Substitutions in a minibinder against a bacterial nucleotidyl transferase domain

The target is a bacterial protein containing a polymerase nucleotidyl transferase domain, and the sequence used here may represent just one domain of it: MLTPEERTSLDLIRAELEALLAPRRPRLILFGSKARNEETPDSDTDVAIIVPGLDRTLRQKIIEIIVRIEVERVTPLSTLILDAEEFERLKRRERRLALDIEREGIPL

The site combines a helical face, bearing both charged and nonpolar side chains, with neighbouring loops that offer an acidic patch and a hydrophobic one. The binder is a three-helix protein of 80 residues, which starts from this sequence: SSIAEALIFLAISLSENILDSGEKDSFALKLVRSYVRKAIELLEVSDKPKEKLAKLYSLADKLEERLKEVEAEAEAEANQ

Backbone model:
Amino acid sequence: MLTPEERTSLDLIRAELEALLAPRRPRLILFGSKARNEETPDSDTDVAIIVPGLDRTLRQKIIEIIVRIEVERVTPLSTLILDAEEFERLKRRERRLALDIEREGIPL
Amino acid sequence: SSIAEALIFLAISLSENILDSGEKDSFALKLVRSYVRKAIELLEVSDKPKEKLAKLYSLADKLEERLKEVEAEAEAEANQ
């Protein structure tokens, strides 16, 4: 379950990513133990961010947005940034991580 | 970028301090680990020299071990 602080940070991240990426839209997906309802007090908050047309420059800008909000709000998030086509390729190749996100993920 | 340079410096400084201090607060350790992980990501995508990657990976490993120790200690106490 996301805390109010985590939810607020993720909402802020989404808003800035939407502005950066327009008209493309990011997909933010909670996965891992919190998505499986298996979290402990020490569980990470794992969030996949699937981005159409992800390149090195865009990846750097996205990480900088996430870091700034994480530092400002003191809310650690474990983020995984993936290109949308690469994510589809990983799913077709049945890679464990991509399948876990697809099967267990909760769209945010 | 200046944000990337600042994060790399911050991640290293905070990691060394928190590991030297013997900190047992899992939230604080997770926060510093998050900064280290993101510093690694920024450095890997940048055009800058990457000499600090080995140090950042080493700090990430040490923070992970520290978190495992904290979790094990908490679990052992709960079972007593």

All structures and binding effects described here are computed, not measured. Each mutant is made from the parent, meaning the best design so far, and is compared with it. Target residues are always labelled as such, and all other residues belong to the binder.

The first mutant combines F27E, S34V and E41Y in helix 2. In the parent, F27 rests on target V74 and P76, S34 touches target P76 and hydrogen-bonds to target E70 and the target L77 backbone, and E41 lies against target I63. The mutant's predicted affinity falls sharply. It cannot be placed reliably on the target, so its contacts are unknown. A charge on the hydrophobic patch and the loss of the serine hydroxyl are both plausible causes.

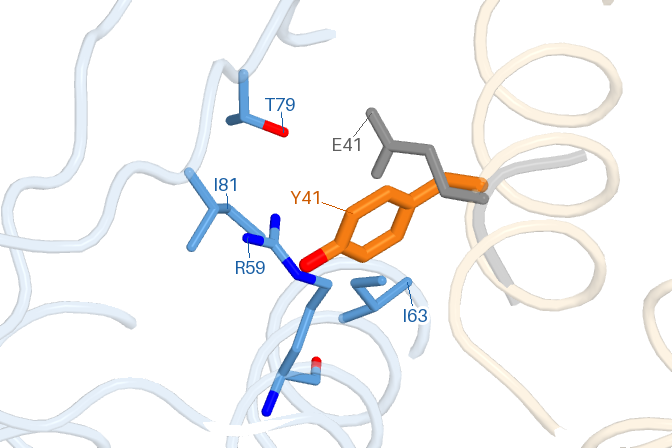
E41Y is laid onto the parent's pose near target R59, I63, T79 and I81, with the old side chain gray, the new one orange and target residues blue. In every panel, a dashed line is a polar contact in that particular model; the discussion ignores those that don't recur across predictions.

L7V, F27I and E44D alter the leucine that meets target V67, the phenylalanine on target V74 and P76, and a glutamate with no stable contact. For predicted binding, the result is a large loss relative to the parent. V7 and D44 make no lasting contact, I27 only grazes its patch, and S26 loses its hydrogen bond to target D42. The shorter, β-branched residues at 7 and 27 probably fail to reach their partners, although their effects cannot be separated.

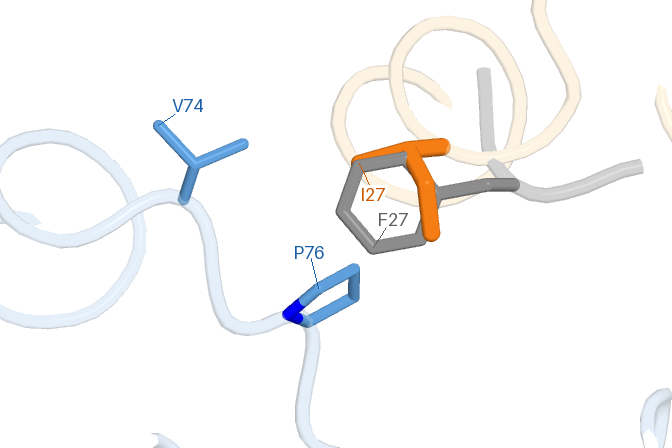
F27I is shown with target V74 and P76.

R33M replaces an arginine in helix 2 that forms a salt bridge with target D44. Carrying it, the binder is predicted to bind worse than the parent. M33 finds no steady partner, and S34 loses its bond to the target L77 backbone. Methionine is long but uncharged, so the missing ion pair with the acidic loop is the likely cost.

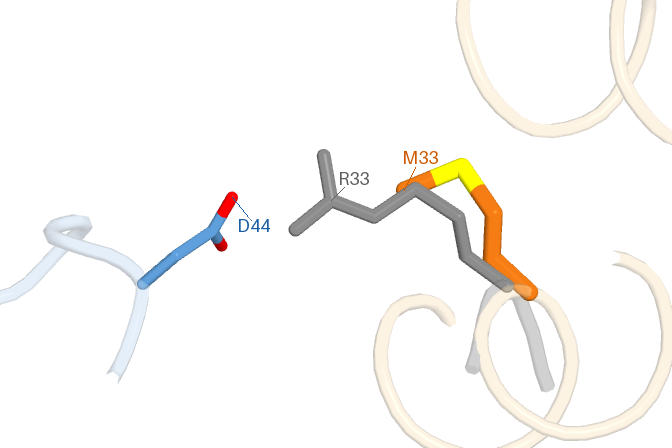
R33M is shown with target D44.

V45L enlarges a residue near the end of helix 2 that sits against target R59 and Q60 and has a backbone hydrogen bond to target R56. The substitution is expected to raise affinity, and this mutant becomes the parent. L45 keeps the same partners, while L42 gains contact with target E64. Leucine may better cover the aliphatic stems of the target's long polar side chains. The bond from S34 to target L77 disappears here too, which suggests that it is dispensable.

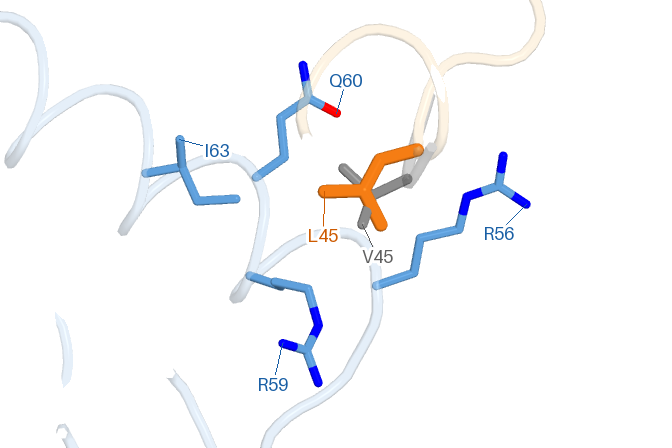
V45L is shown with target R56, R59, Q60 and I63.

Y35H changes a tyrosine in the middle of helix 2 that leans on target V71. Modelled affinity decreases greatly. H35 still touches target V71 and also meets target E70, while at target D42 a hydrogen bond from S26 gives way to a salt bridge from K30. These contacts do not explain so large a loss, though a smaller, more polar ring may shield the valine less well.

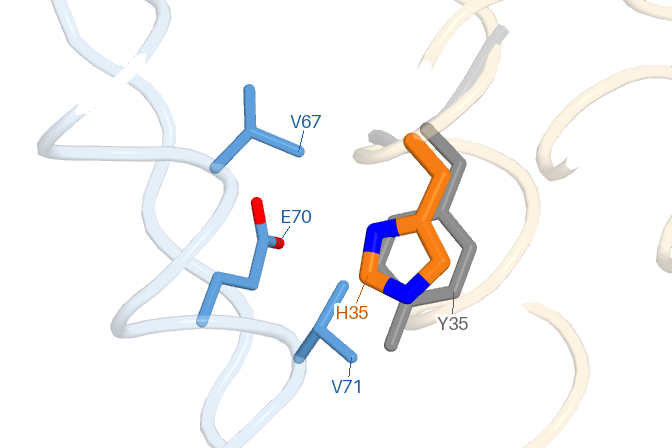
Y35H is shown with target V67, E70 and V71.

The next mutant carries L7I, S21A and F27H. L7 contacts target V67, S21 in helix 1 has no regular partner, and F27 covers target V74 and P76. In computed binding the result is parity with the parent, which is retained. I7 adds contact with target E64, and H27 keeps both partners while hydrogen-bonding to the target V74 backbone. Other contacts are both gained and lost. A flat ring at 27 seems able to cover this patch even when it is somewhat polar.

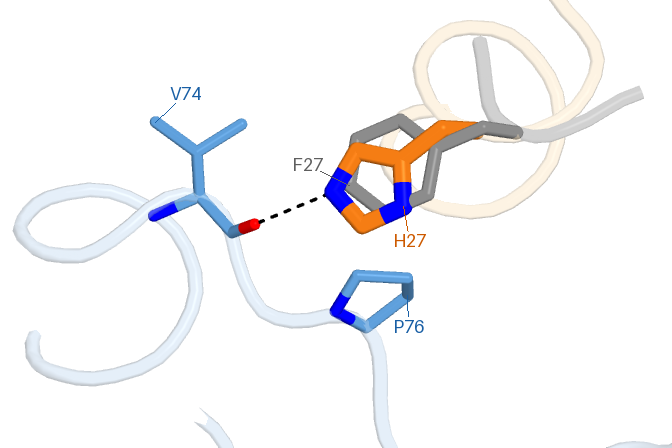
F27H is shown with target V74 and P76.

K38N, E51S and E71I are introduced together. K38 in helix 2 lies across target I63, I66, V67 and E70, forming a salt bridge with that glutamate and a hydrogen bond to the target L77 backbone. E51 is a loop residue without a stable contact, and E71 in helix 3 sits close to the like-charged target D42. With these substitutions the binder is predicted to bind better than the parent, and all three are carried forward. N38 touches only target I63 and V67, S51 stays free, and I71 rests against target D42. Relief of charge repulsion may contribute, as may removing a lysine from largely nonpolar surroundings, but no single substitution can be credited.

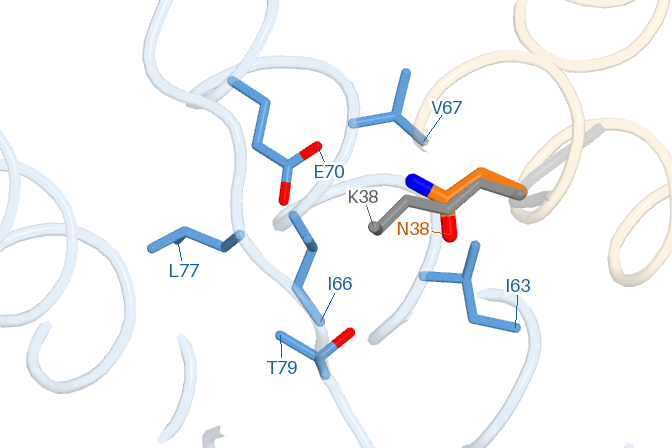
K38N is shown with target I63, I66, V67, E70, L77 and T79.

E44I alters a helix 2 residue whose link to the target in the new parent is a backbone hydrogen bond to target R56. It is expected to leave affinity intact, and the parent stands. I44 keeps that bond, as is reasonable for an interaction that does not use its side chain.

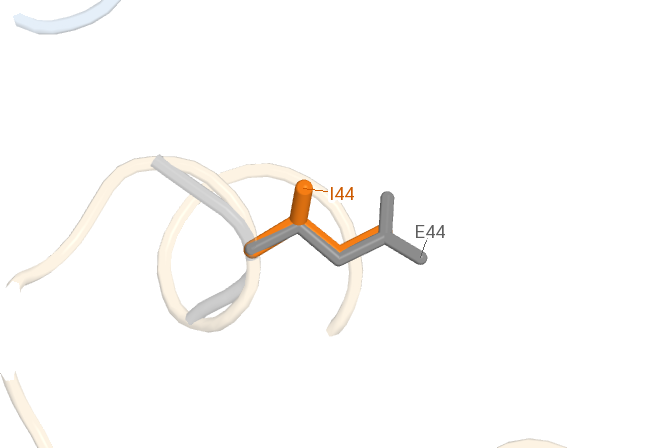
E44I is shown, with no target residue near enough to draw.

S2T, L7I and E44I change a serine with no persistent contact, the leucine on target V67, and the glutamate whose backbone bonds to target R56. Predicted affinity is maintained, and the mutant is not adopted. T2 remains unengaged, I7 adds target E64, I44 only brushes target R56, and S1 gains a hydrogen bond to target Q60. These peripheral shifts appear either to be minor or to cancel.

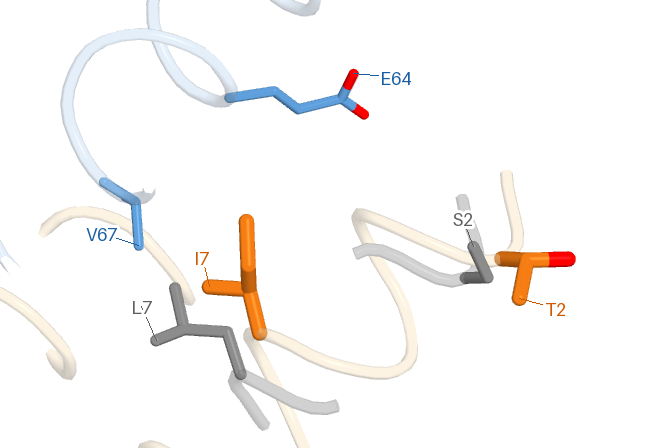
L7I and S2T are shown with target E64 and V67.

N38H, L43A and L45V all fall in helix 2. N38 touches target I63 and V67, L43 has no stable target contact, and L45 lies against target R56, R59 and Q60. The computed result for binding is a large loss relative to the parent. H38 leaves target I63 and hydrogen-bonds to target E70, A43 remains off the interface, and V45 keeps its backbone bond to target R56 but no longer packs against it. Undoing V45L probably accounts for part of the loss. Histidine may also fit poorly at 38, and alanine at 43 may loosen the binder's own packing.

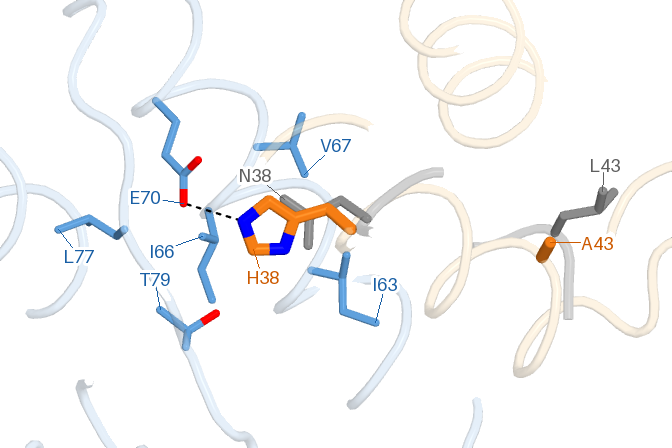
N38H and L43A are shown with target I63, I66, V67, E70, L77 and T79.

S26T adds a methyl group to the serine, early in helix 2, that hydrogen-bonds to target D42. Carrying it, the binder is predicted to bind like the parent, which stays in place. T26 keeps the bond and also presses against the aspartate, while L42 loses contact with target Q60. The hydroxyl common to both residues is presumably what this position contributes.

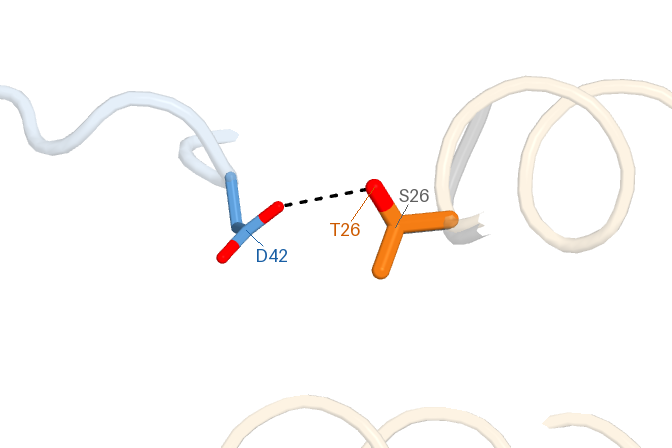
S26T is shown with target D42.

S2T, E44I and K52T place one substitution in each helix. Of the original residues only E44 engages the target, through its backbone bond to target R56. The combination is expected to leave affinity about where it was, and is not kept. Neither threonine finds a steady partner and I44 scarcely reaches target R56, so these side chains probably matter little to the interface.

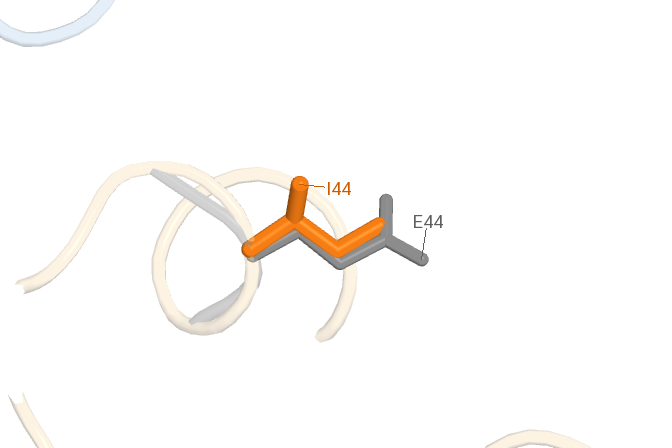
E44I is shown without target residues, none being close enough to draw.

L7I alone exchanges the helix 1 leucine on target V67 for its isomer. Modelled affinity is maintained, and the parent is unchanged. I7 again meets both target E64 and V67. Either isomer apparently covers the valine adequately, and the added contact brings no evident benefit.

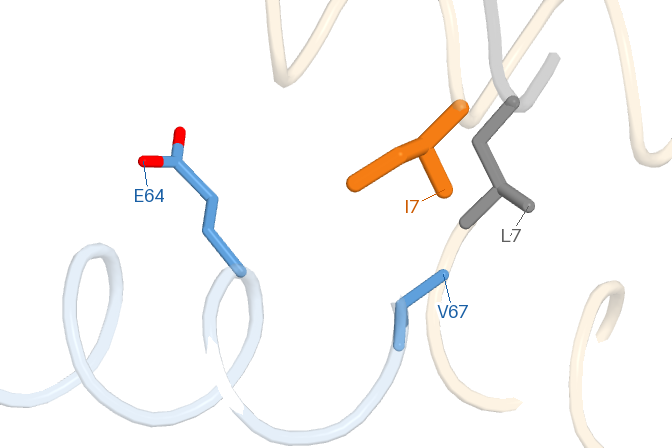
L7I is shown with target E64 and V67.

L42I makes the same exchange in helix 2, where L42 nestles among target Q60, I63 and E64. For predicted binding, the result is a large loss against the parent. I42 retains only target I63, and I3 loses its contact with target E64. Isoleucine branches closer to the backbone than leucine and probably cannot spread across this part of the target helix, so shape appears to matter beyond hydrophobicity.

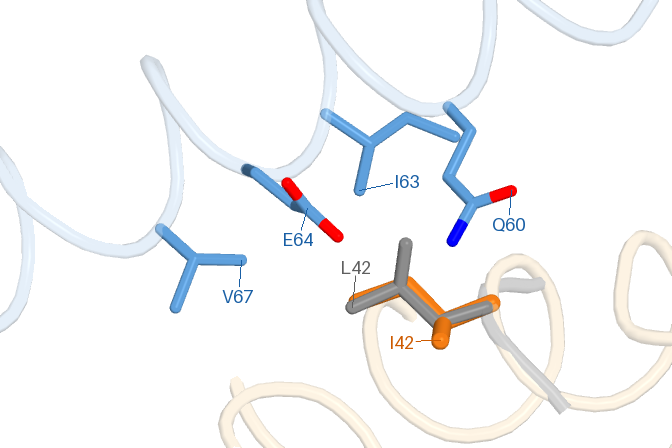
L42I is shown with target Q60, I63, E64 and V67.

K30S shortens a helix 2 lysine that runs along target P76 and hydrogen-bonds to the backbone of target D42 and S43. With serine there, the binder is predicted to bind far worse than the parent. S30 still touches target P76, but the bonds to the loop are gone, as is the contact of L42 with target Q60. Lysine's length likely delivers a charged donor to backbone carbonyls that serine cannot reach.

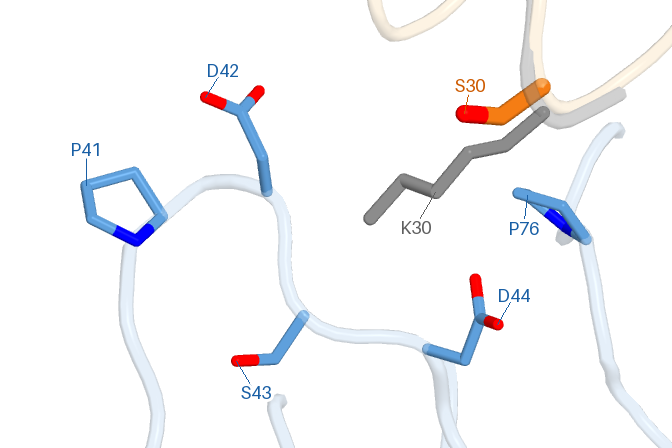
K30S is shown with target P41, D42, S43, D44 and P76.

E41W replaces a glutamate that, in the current parent, forms a salt bridge with target R59 and lies against target I63. It is expected to lower affinity. W41 keeps only the contact with target I63, while N38 loses target I63 and L42 loses target Q60. The bulky ring seems to disturb its neighbours without making up for the ion pair.

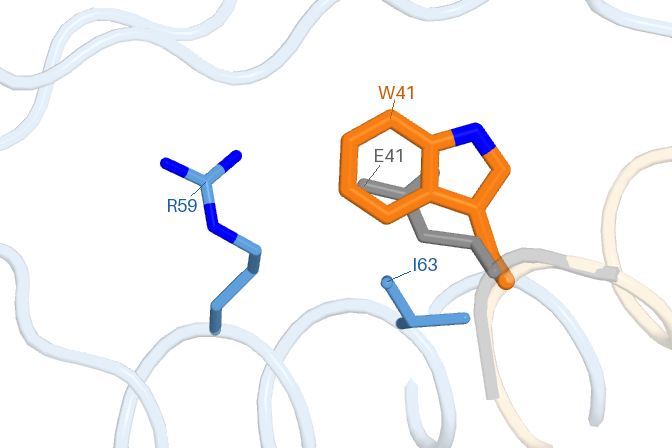
E41W is shown with target R59 and I63.

I3V, K30V and S34F change the isoleucine on target E64, the lysine spanning target D42, S43 and P76, and the serine bonded to target E70. Predicted affinity drops steeply, and no trustworthy bound arrangement emerges from which to read contacts. Valine cannot make lysine's side-chain hydrogen bonds, and phenylalanine may be too large for position 34, but the share of each substitution is unknown.

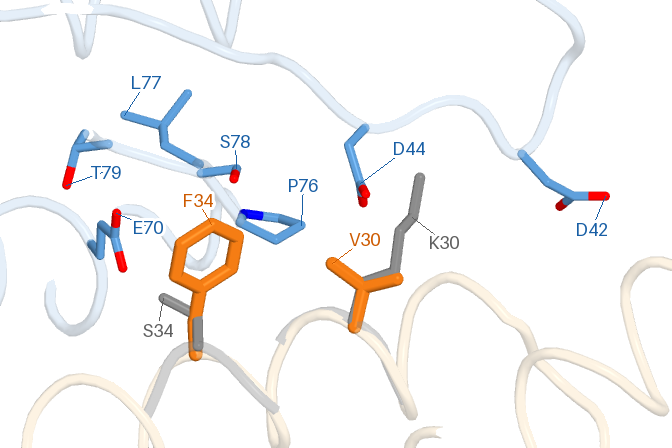
K30V and S34F are laid onto the parent's pose near target D42, D44, E70, P76, L77, S78 and T79.

F27W, S34D and E41R alter the ring on target V74 and P76, the serine bonded to target E70, and the glutamate at target R59 and I63. Computed binding shows a loss relative to the parent. W27 keeps both partners, whereas D34 touches target P76 and brings a negative charge close to target E70. R41 stays on target I63 and trades the salt bridge for hydrogen bonds to target T79, and K30, N38 and L42 each lose some packing. Poorer charge matching at 34 and 41 is a likely cause, though neither is isolated.

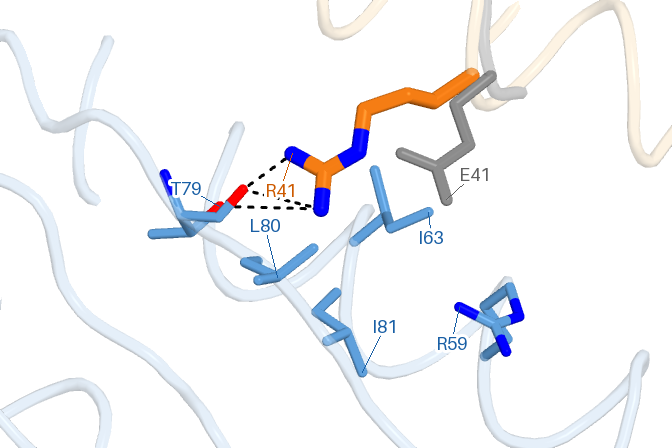
E41R is shown with target R59, I63, T79, L80 and I81.

The best design overall carries K38N, V45L, E51S and E71I. It is predicted to bind far better than the starting design, and its interface is modelled with confidence. Its sequence is: SSIAEALIFLAISLSENILDSGEKDSFALKLVRSYVRNAIELLELSDKPKSKLAKLYSLADKLEERLKEVIAEAEAEANQ

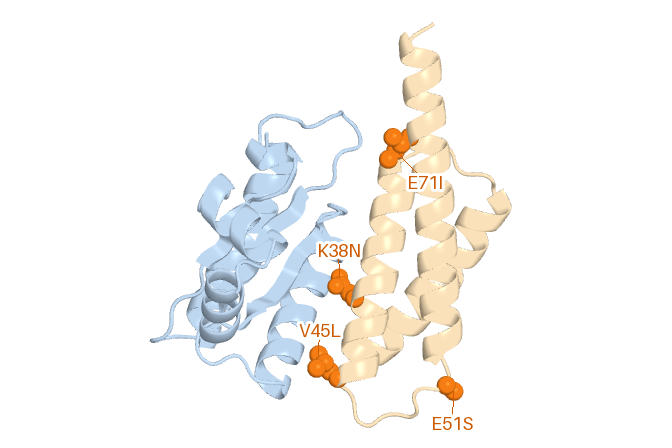
The whole final complex is shown with the target pale blue, the binder pale orange and the side chains that differ from the start as orange spheres.

The predictions favor a binder whose second helix carries the interface. Against the target helix they favor leucine at 42 and 45 and tyrosine at 35, each supported by a single-substitution comparison, with leucine or isoleucine at 7. Over target V74 and P76 they favor a flat ring at 27, alongside L31. The preferred polar residues are lysine at 30 and arginine at 33 for the target's acidic loop, and glutamate at 41 opposite target R59, while serine or threonine serves at 26. Combined substitutions point, less directly, to serine at 34, asparagine at 38 and an uncharged residue at 71.

The predictions disfavor β-branched residues at 42 and 45, histidine at 35 and removal of the charge-matched side chains, and probably also acidic residues beside target D42 or E70. Positions 2, 21, 44 and 52 appear to offer little, and additional contacts alone do not assure better predicted binding.